# Designing a nanobody against the Era KH domain

The target is the type-2 KH domain of the GTPase Era from Pseudomonas savastanoi pv. phaseolicola. The site combines a strand, a hydrophobic stretch of helix and nearby loops.

Target sequence: VREKIMRQLGAELPYQITVEIEEFKQQGRTLHIHALILVERDGQKKIIIGDKGDRIKRIGSDARRDMELLFDSKVMLNLWVKVKG

Starting nanobody (VHH): QVQLVESGGGVVQTGDSLMLSCTVSGHTSNIKILGWFRQTPRKQREFVAAITSSGVLLIYGNSVKGRFTVSRDNAKNMVYLRMNSLKPEDTAVYFCAVLTKPTSKLMQPEGWSYWGQGTQVTVSS

All structures and outcomes here are computed, not measured. Numbering is sequential along each chain, and residues belong to the nanobody unless assigned to the target.

Initially, Val56 and Leu58 of CDR2 form backbone hydrogen bonds along the strand bearing target Val19 and Ile21. Ile33 of CDR1 rests on target Leu70, while CDR3 reaches target Phe24, Gln26 and Phe71. Each candidate is built from, and compared with, the best design so far.

## S104P

Is S104P likely to strengthen binding?

Prediction: Yes, likely, and it is kept. Ser104 hydrogen-bonds to target Gln26 and, backbone to backbone, to target Phe71. Proline trades these bonds for packing against target Gln26 and Ser73. Its ring may compensate by stiffening CDR3.

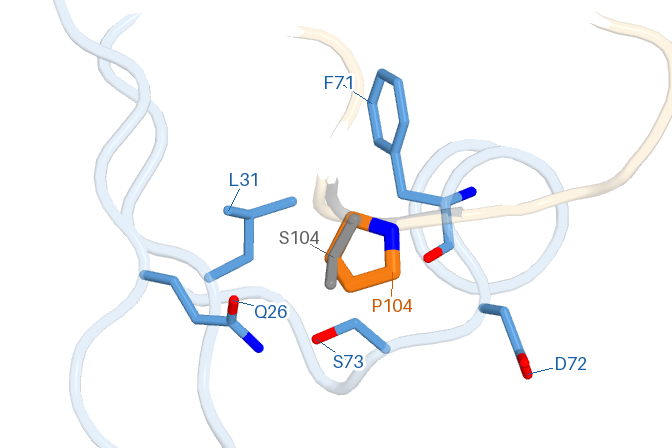
S104P near target Gln26, Phe71 and Ser73, with the old side chain gray, the new one orange and target residues blue. The close-ups each come from a single predicted structure, whose polar contacts are dashed; only those that persist from model to model count as bonds in the text.

## I59W, K105N and L106W

Are I59W, K105N and L106W expected to hurt binding?

Prediction: Yes, badly, and they are dropped. Ile59 sits against target Ile21, Leu106 against target Phe24, and Lys105 grazes target Gln26. The candidate has no reliable placement. Two tryptophans may crowd the interface, but no single replacement can be blamed.

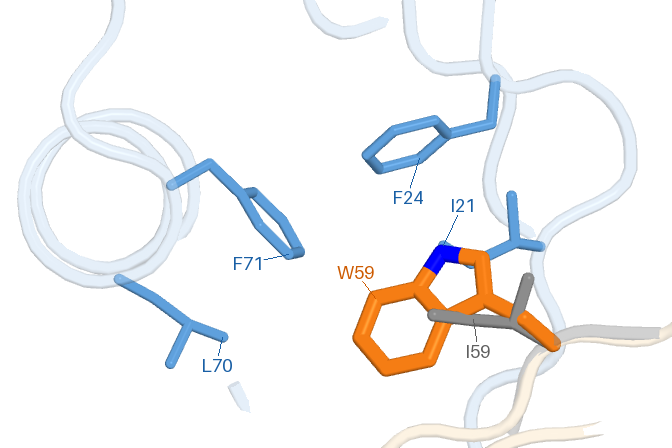
I59W overlaid on the earlier pose, near target Ile21, Phe24 and Phe71.

## L57I

Is L57I predicted to improve on the best design so far?

Prediction: No, it is a large step backward, so leucine stays. Leu57 lies against target Val19 and Ile21, whereas the isoleucine candidate cannot be placed with confidence. The contacts do not explain so large an effect from moving one methyl group.

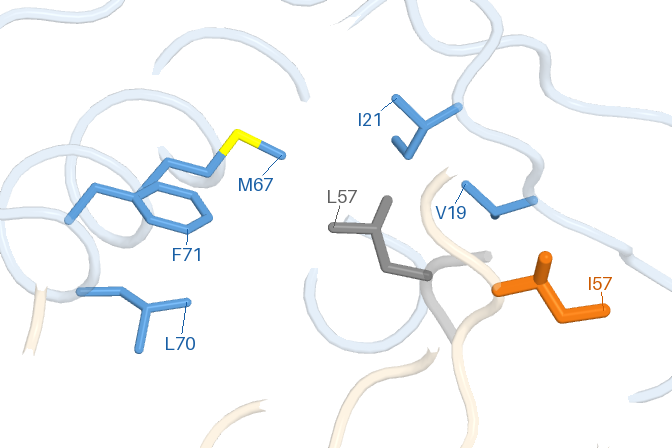
L57I beside target Val19, Ile21 and Met67.

## T103N

Is any binding benefit expected from T103N?

Prediction: None. It is a serious liability and is discarded. Thr103 only brushes target Leu70, Phe71 and Asp72, yet asparagine leaves the complex uncertain. Threonine's branched side chain may help shape CDR3.

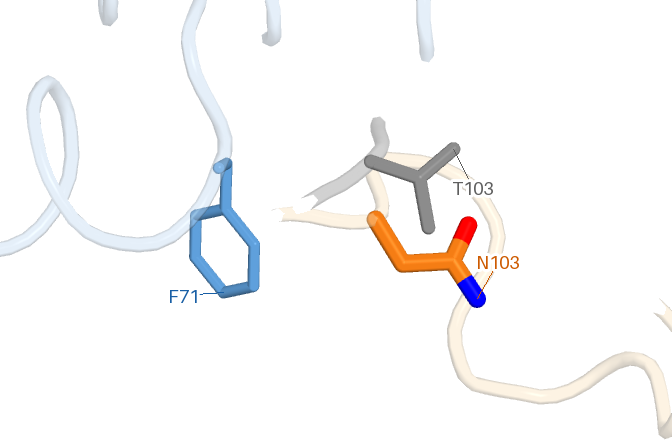
T103N beside target Phe71.

## L57I and I59M

Do L57I and I59M hurt or help modelled binding?

Prediction: They hurt greatly and are set aside. Leu57 and Ile59 both contact target Ile21, but the candidate finds no convincing pose. Since L57I alone fares similarly, this says little about methionine.

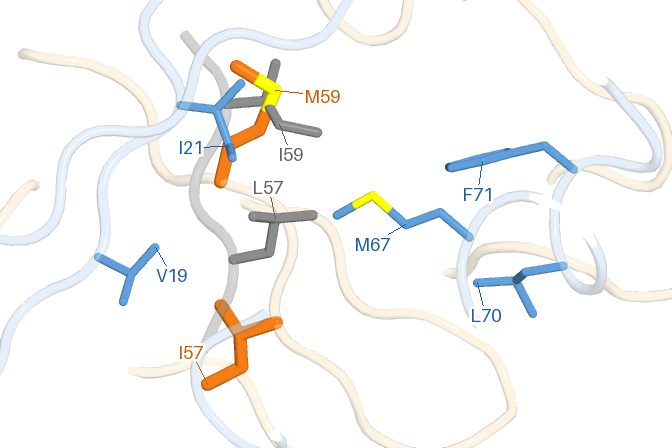
L57I and I59M near target Val19, Ile21 and Phe71.

## S54D and V56M

Are S54D and V56M likely to strengthen binding?

Prediction: Yes, likely, and both carry forward. The longer Met56 retains valine's backbone bond and its packing with target Arg2 and Val19, and adds target Val1. Asp54, like serine, only grazes target Arg2, though opposite charges may attract. Either replacement could be responsible.

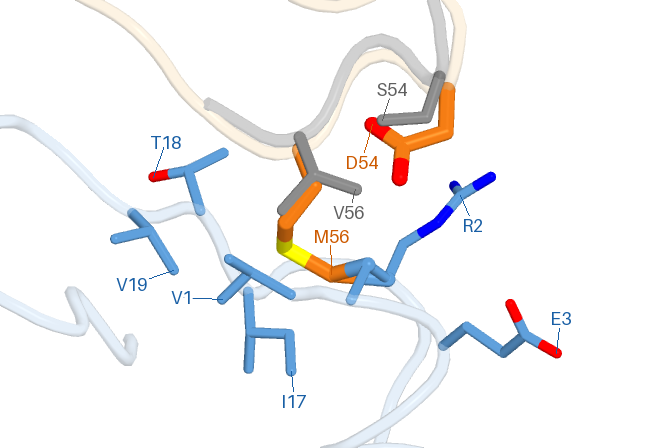
S54D and V56M near target Val1, Arg2 and Val19.

## T103R and P104A

Do T103R and P104A hurt predicted binding?

Prediction: Yes, and neither is kept. Arg103, like threonine, makes only glancing contact. Ala104 exchanges proline's packing against target Gln26 for several light touches. Although Ile33 gains contact with target Phe71, an altered or looser CDR3 may cost more.

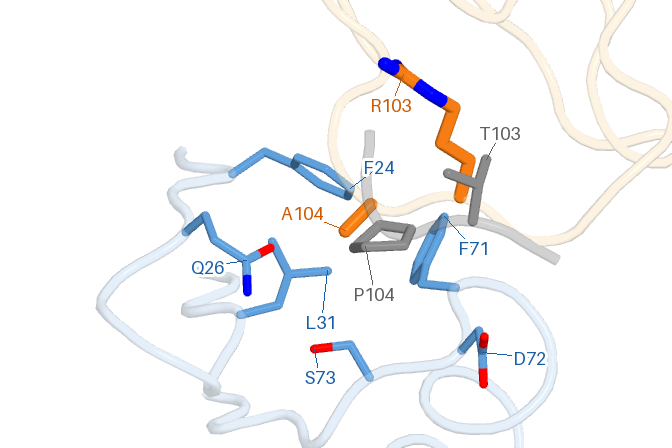
T103R and P104A near target Gln26, Phe71 and Asp72.

## M56Y and T103L

Are M56Y and T103L predicted to be an improvement?

Prediction: No, they are a major setback and are dropped. Met56 nestles against target Val1, Arg2 and Val19, while Thr103 skims the target helix. No dependable pose remains. Tyrosine's bulk or the loss of threonine could each contribute.

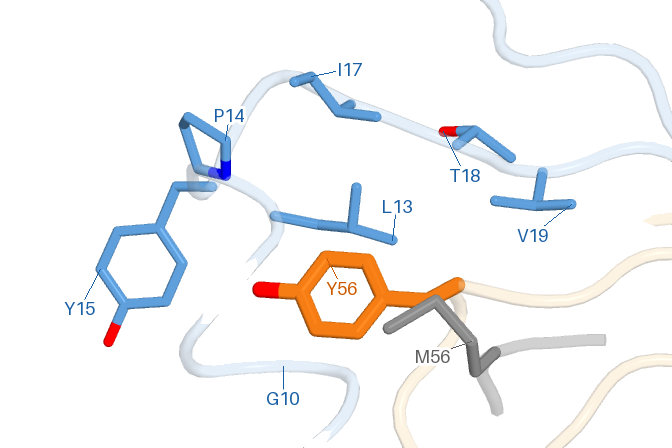
M56Y with target Tyr15, Ile17 and Val19.

## I33L and L57R

Is there any computed binding benefit from I33L and L57R?

Prediction: None. The pair is a severe liability and is discarded. Ile33 contacts target Leu70, and Leu57 contacts target Val19 and Met67. The new placement is unreliable, plausibly because arginine brings charge into a hydrophobic patch, although its effect is not isolated.

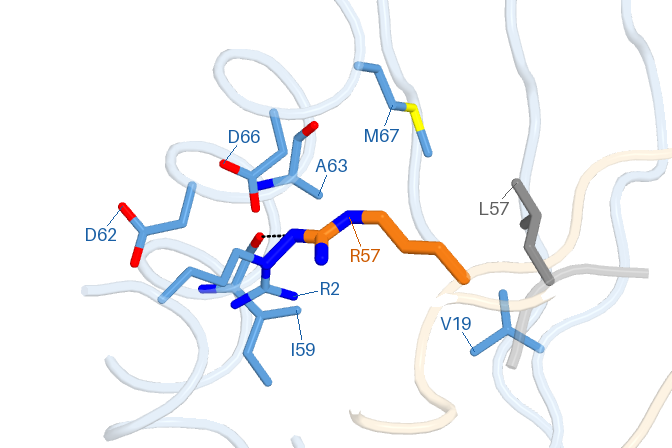
L57R with target Val19, Asp62, Asp66 and Met67.

## L57R and P102R

Are L57R and P102R expected to hurt or help binding?

Prediction: They hurt greatly and are not kept. Arginines replace both the hydrophobic Leu57 and Pro102, which leans on target Asp72, and no credible complex emerges. Buried charge and lost loop rigidity are both possible causes.

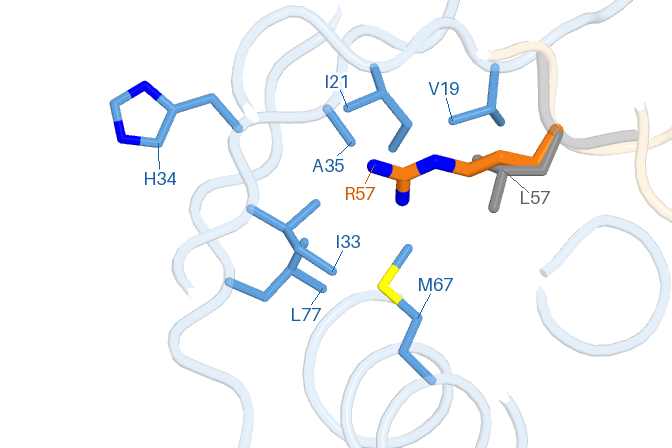
L57R overlaid on the earlier pose, near target Val19, Ile21 and Met67.

## I33M and I59M

Are I33M and I59M likely to strengthen binding?

Prediction: Yes, likely, and both are adopted. Met33 keeps isoleucine's contact with target Leu70, while Met59 keeps target Ile21 and adds target Phe24. Flexible, unbranched side chains may fit this hydrophobic surface better. Elsewhere, target Leu70 gains packing from Lys32 and a backbone hydrogen bond with Thr103, while Met56 stops packing against target Val19.

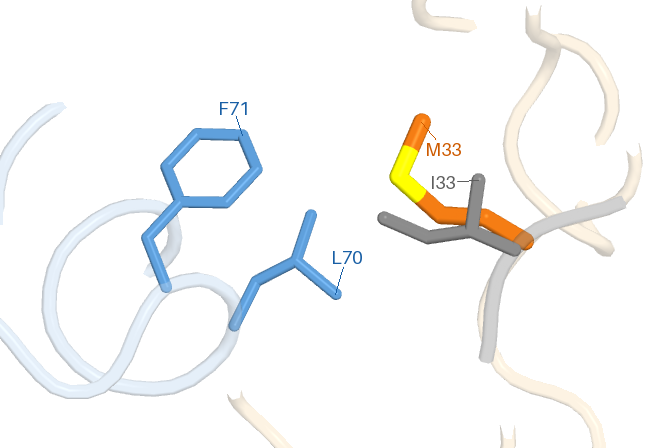
I33M beside target Leu70 and Phe71.

## K32L, M33V and P102L

Do K32L, M33V and P102L hurt modelled binding?

Prediction: Yes, severely, and all are dropped. Lys32 and Met33 both meet target Leu70, and Pro102 meets target Asp72. The candidate's pose is uncertain, perhaps because valine has less reach or CDR3 loses a proline.

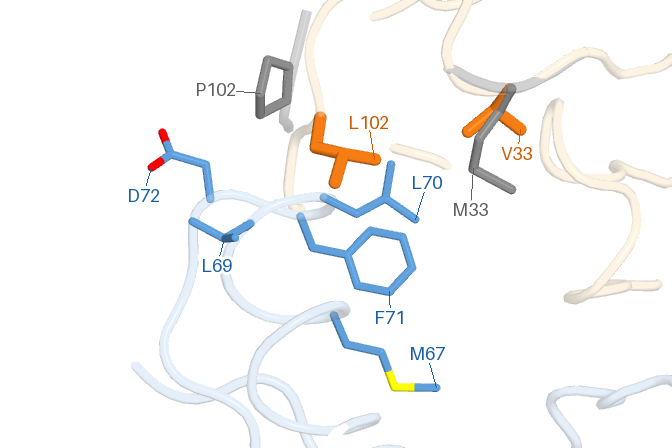
M33V and P102L overlaid on the earlier pose, near target Leu70 and Asp72.

## L57N and P104T

Are L57N and P104T predicted to improve on the best design so far?

Prediction: No, they fall far behind and are discarded. Leu57 covers target Val19, Ile21 and Met67, while Pro104 now touches the target only lightly. No trustworthy pose results. Polar asparagine probably suits that patch poorly, and threonine may loosen the loop.

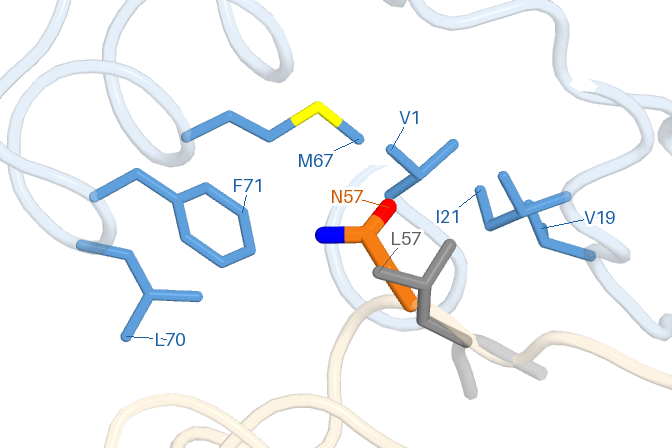
L57N near target Val19, Ile21 and Met67.

## L58F and M107S

Is any binding benefit expected from L58F and M107S?

Prediction: None. They are a major liability and are left behind. Leu58 forms backbone bonds with target Val19 and Ile21, and Met107 rests on target Phe24. The candidate cannot be placed reliably. Serine may sacrifice packing, or phenylalanine may disturb the strand pairing.

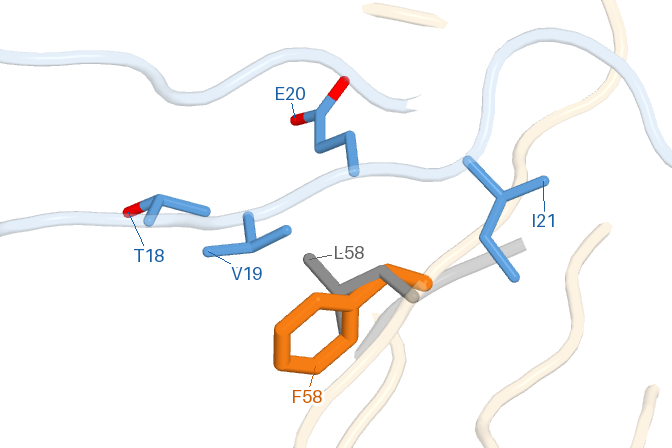
L58F along target Thr18, Val19, Glu20 and Ile21.

## L57I, K101R and L106P

Do L57I, K101R and L106P hurt or help predicted binding?

Prediction: They help, and all carry forward. Ile57 retains target Ile21 and Met67 but loses target Val19. Pro106 contacts target Phe24 and Phe71, as leucine does, and neither residue at position 101 contacts the target steadily. Met59 gains target Phe71, while Lys32 loses target Leu70.

Proline may steady CDR3 against the aromatic rings, but its share is unknown. Given its earlier setbacks, L57I appears to depend on the surrounding sequence.

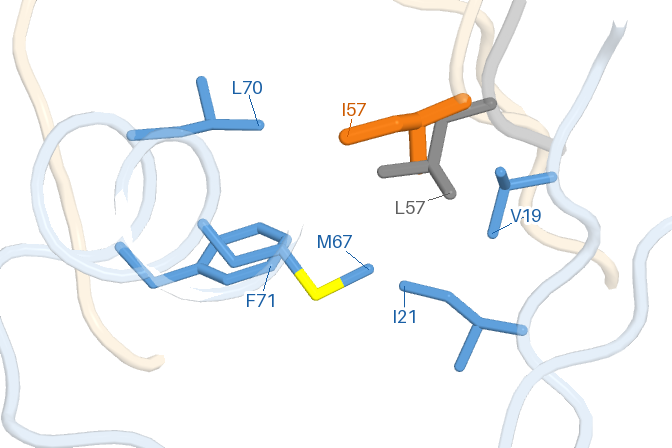
L57I near target Ile21, Met67 and Phe71.

## T52P, I57V and L58Y

Are T52P, I57V and L58Y likely to strengthen binding?

Prediction: No, they probably weaken it greatly, and are dropped. Pro52 presses on target Leu70, which threonine only grazes, and Val57 exchanges target Met67 for target Val19. Tyr58 preserves leucine's contacts, but Lys65 loses its hydrogen bond to the backbone of target Glu22. These shifts do not clearly explain so large a decline.

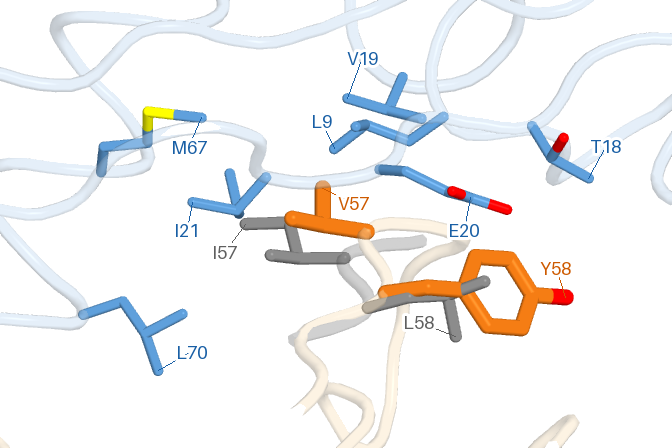
I57V and L58Y near target Thr18, Val19, Ile21 and Met67.

## T52S and K105R

Are T52S and K105R expected to hurt binding?

Prediction: No, modelled binding is essentially unchanged, and neither is adopted. Before and after, position 52 just brushes target Leu70, as position 105 does target Gln26. Conservative replacements at such marginal contacts plausibly matter little.

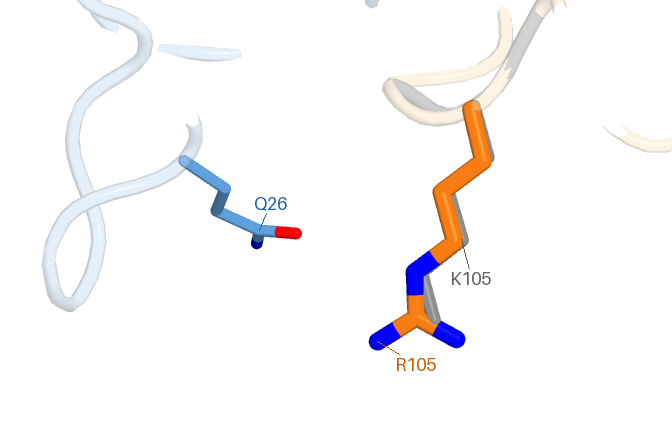
K105R beside target Gln26.

## I57L and T100E

Are I57L and T100E predicted to be an improvement?

Prediction: No, the candidate is roughly equal and is not adopted. Leu57 keeps target Ile21 and trades target Met67 for target Val19 and Phe71, while Lys32 regains target Leu70. Position 100 has no steady contact either way. Both leucine and isoleucine now seem acceptable at position 57.

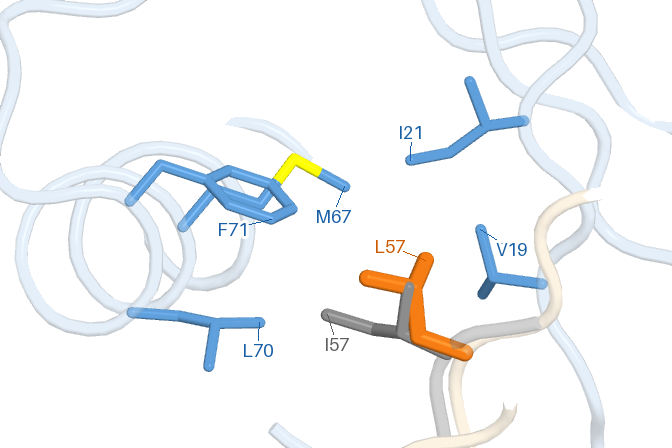
I57L near target Val19, Ile21 and Phe71.

## L58G

Is there any predicted binding benefit from L58G?

Prediction: None. It is a liability, so leucine stays. Gly58 preserves the backbone bonds but loses packing against target Thr18, and Ile57 shifts from target Met67 to target Val19. Leucine's side chain probably both covers the target strand and restrains CDR2.

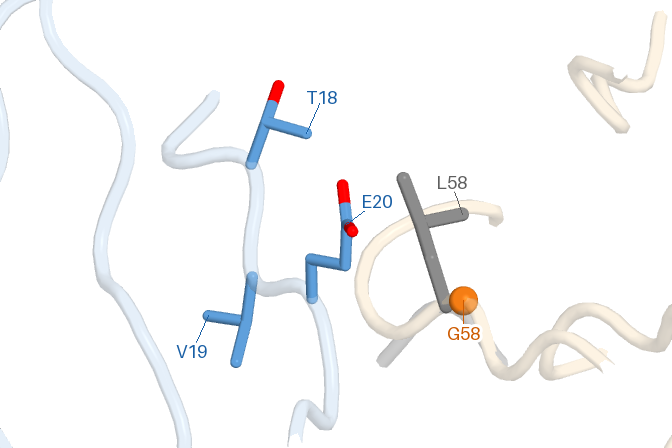
L58G beside target Thr18, Val19 and Glu20.

## The resulting design

The best design overall carries I33M, S54D, V56M, L57I, I59M, K101R, S104P and L106P. Its predicted interface is far better than the starting one, though modelled with only moderate confidence.

Final sequence: QVQLVESGGGVVQTGDSLMLSCTVSGHTSNIKMLGWFRQTPRKQREFVAAITSDGMILMYGNSVKGRFTVSRDNAKNMVYLRMNSLKPEDTAVYFCAVLTRPTPKPMQPEGWSYWGQGTQVTVSS

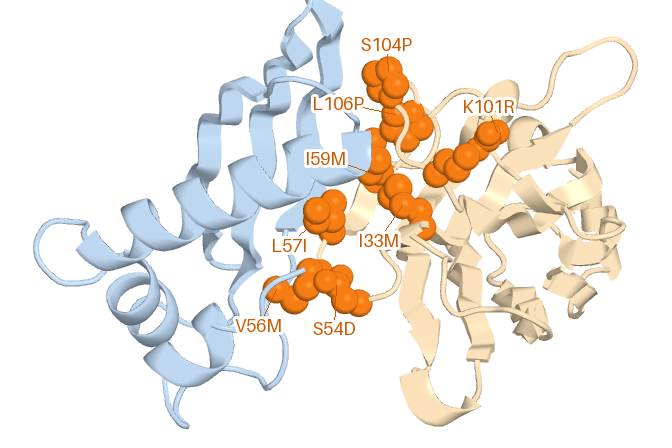
The final complex, with the target pale blue, the binder pale orange and side chains that differ from the start as orange spheres.

## What this target wants from a binder

The predictions favor a CDR2 that pairs with the target strand, through the backbones of binder positions 56 and 58 and target Val19 and Ile21. Aliphatic side chains suit this stretch: Met56 by target Val1, leucine or (in some sequences) isoleucine at 57, and Leu58 over target Thr18. Flexible Met59 spans target Ile21, Phe24 and Phe71. Framework Tyr60 and Lys65 extend the interface to target Glu20 and Glu22.

Around the helix, they favor Met33 against target Leu70 and a proline-rich CDR3. Pro102 meets target Asp72, Thr103 bonds to the backbone of target Leu70, and Pro106 lies against target Phe24 and Phe71. Pro104 may chiefly shape the loop.

The clearest things to avoid are glycine at 58 and asparagine at 103, each unfavorable alone. Charged or polar residues at 57, aromatic rings at 56, 58, 59 or 106, and removal of Pro102 or Pro104 also fare poorly, although that evidence comes from combined replacements.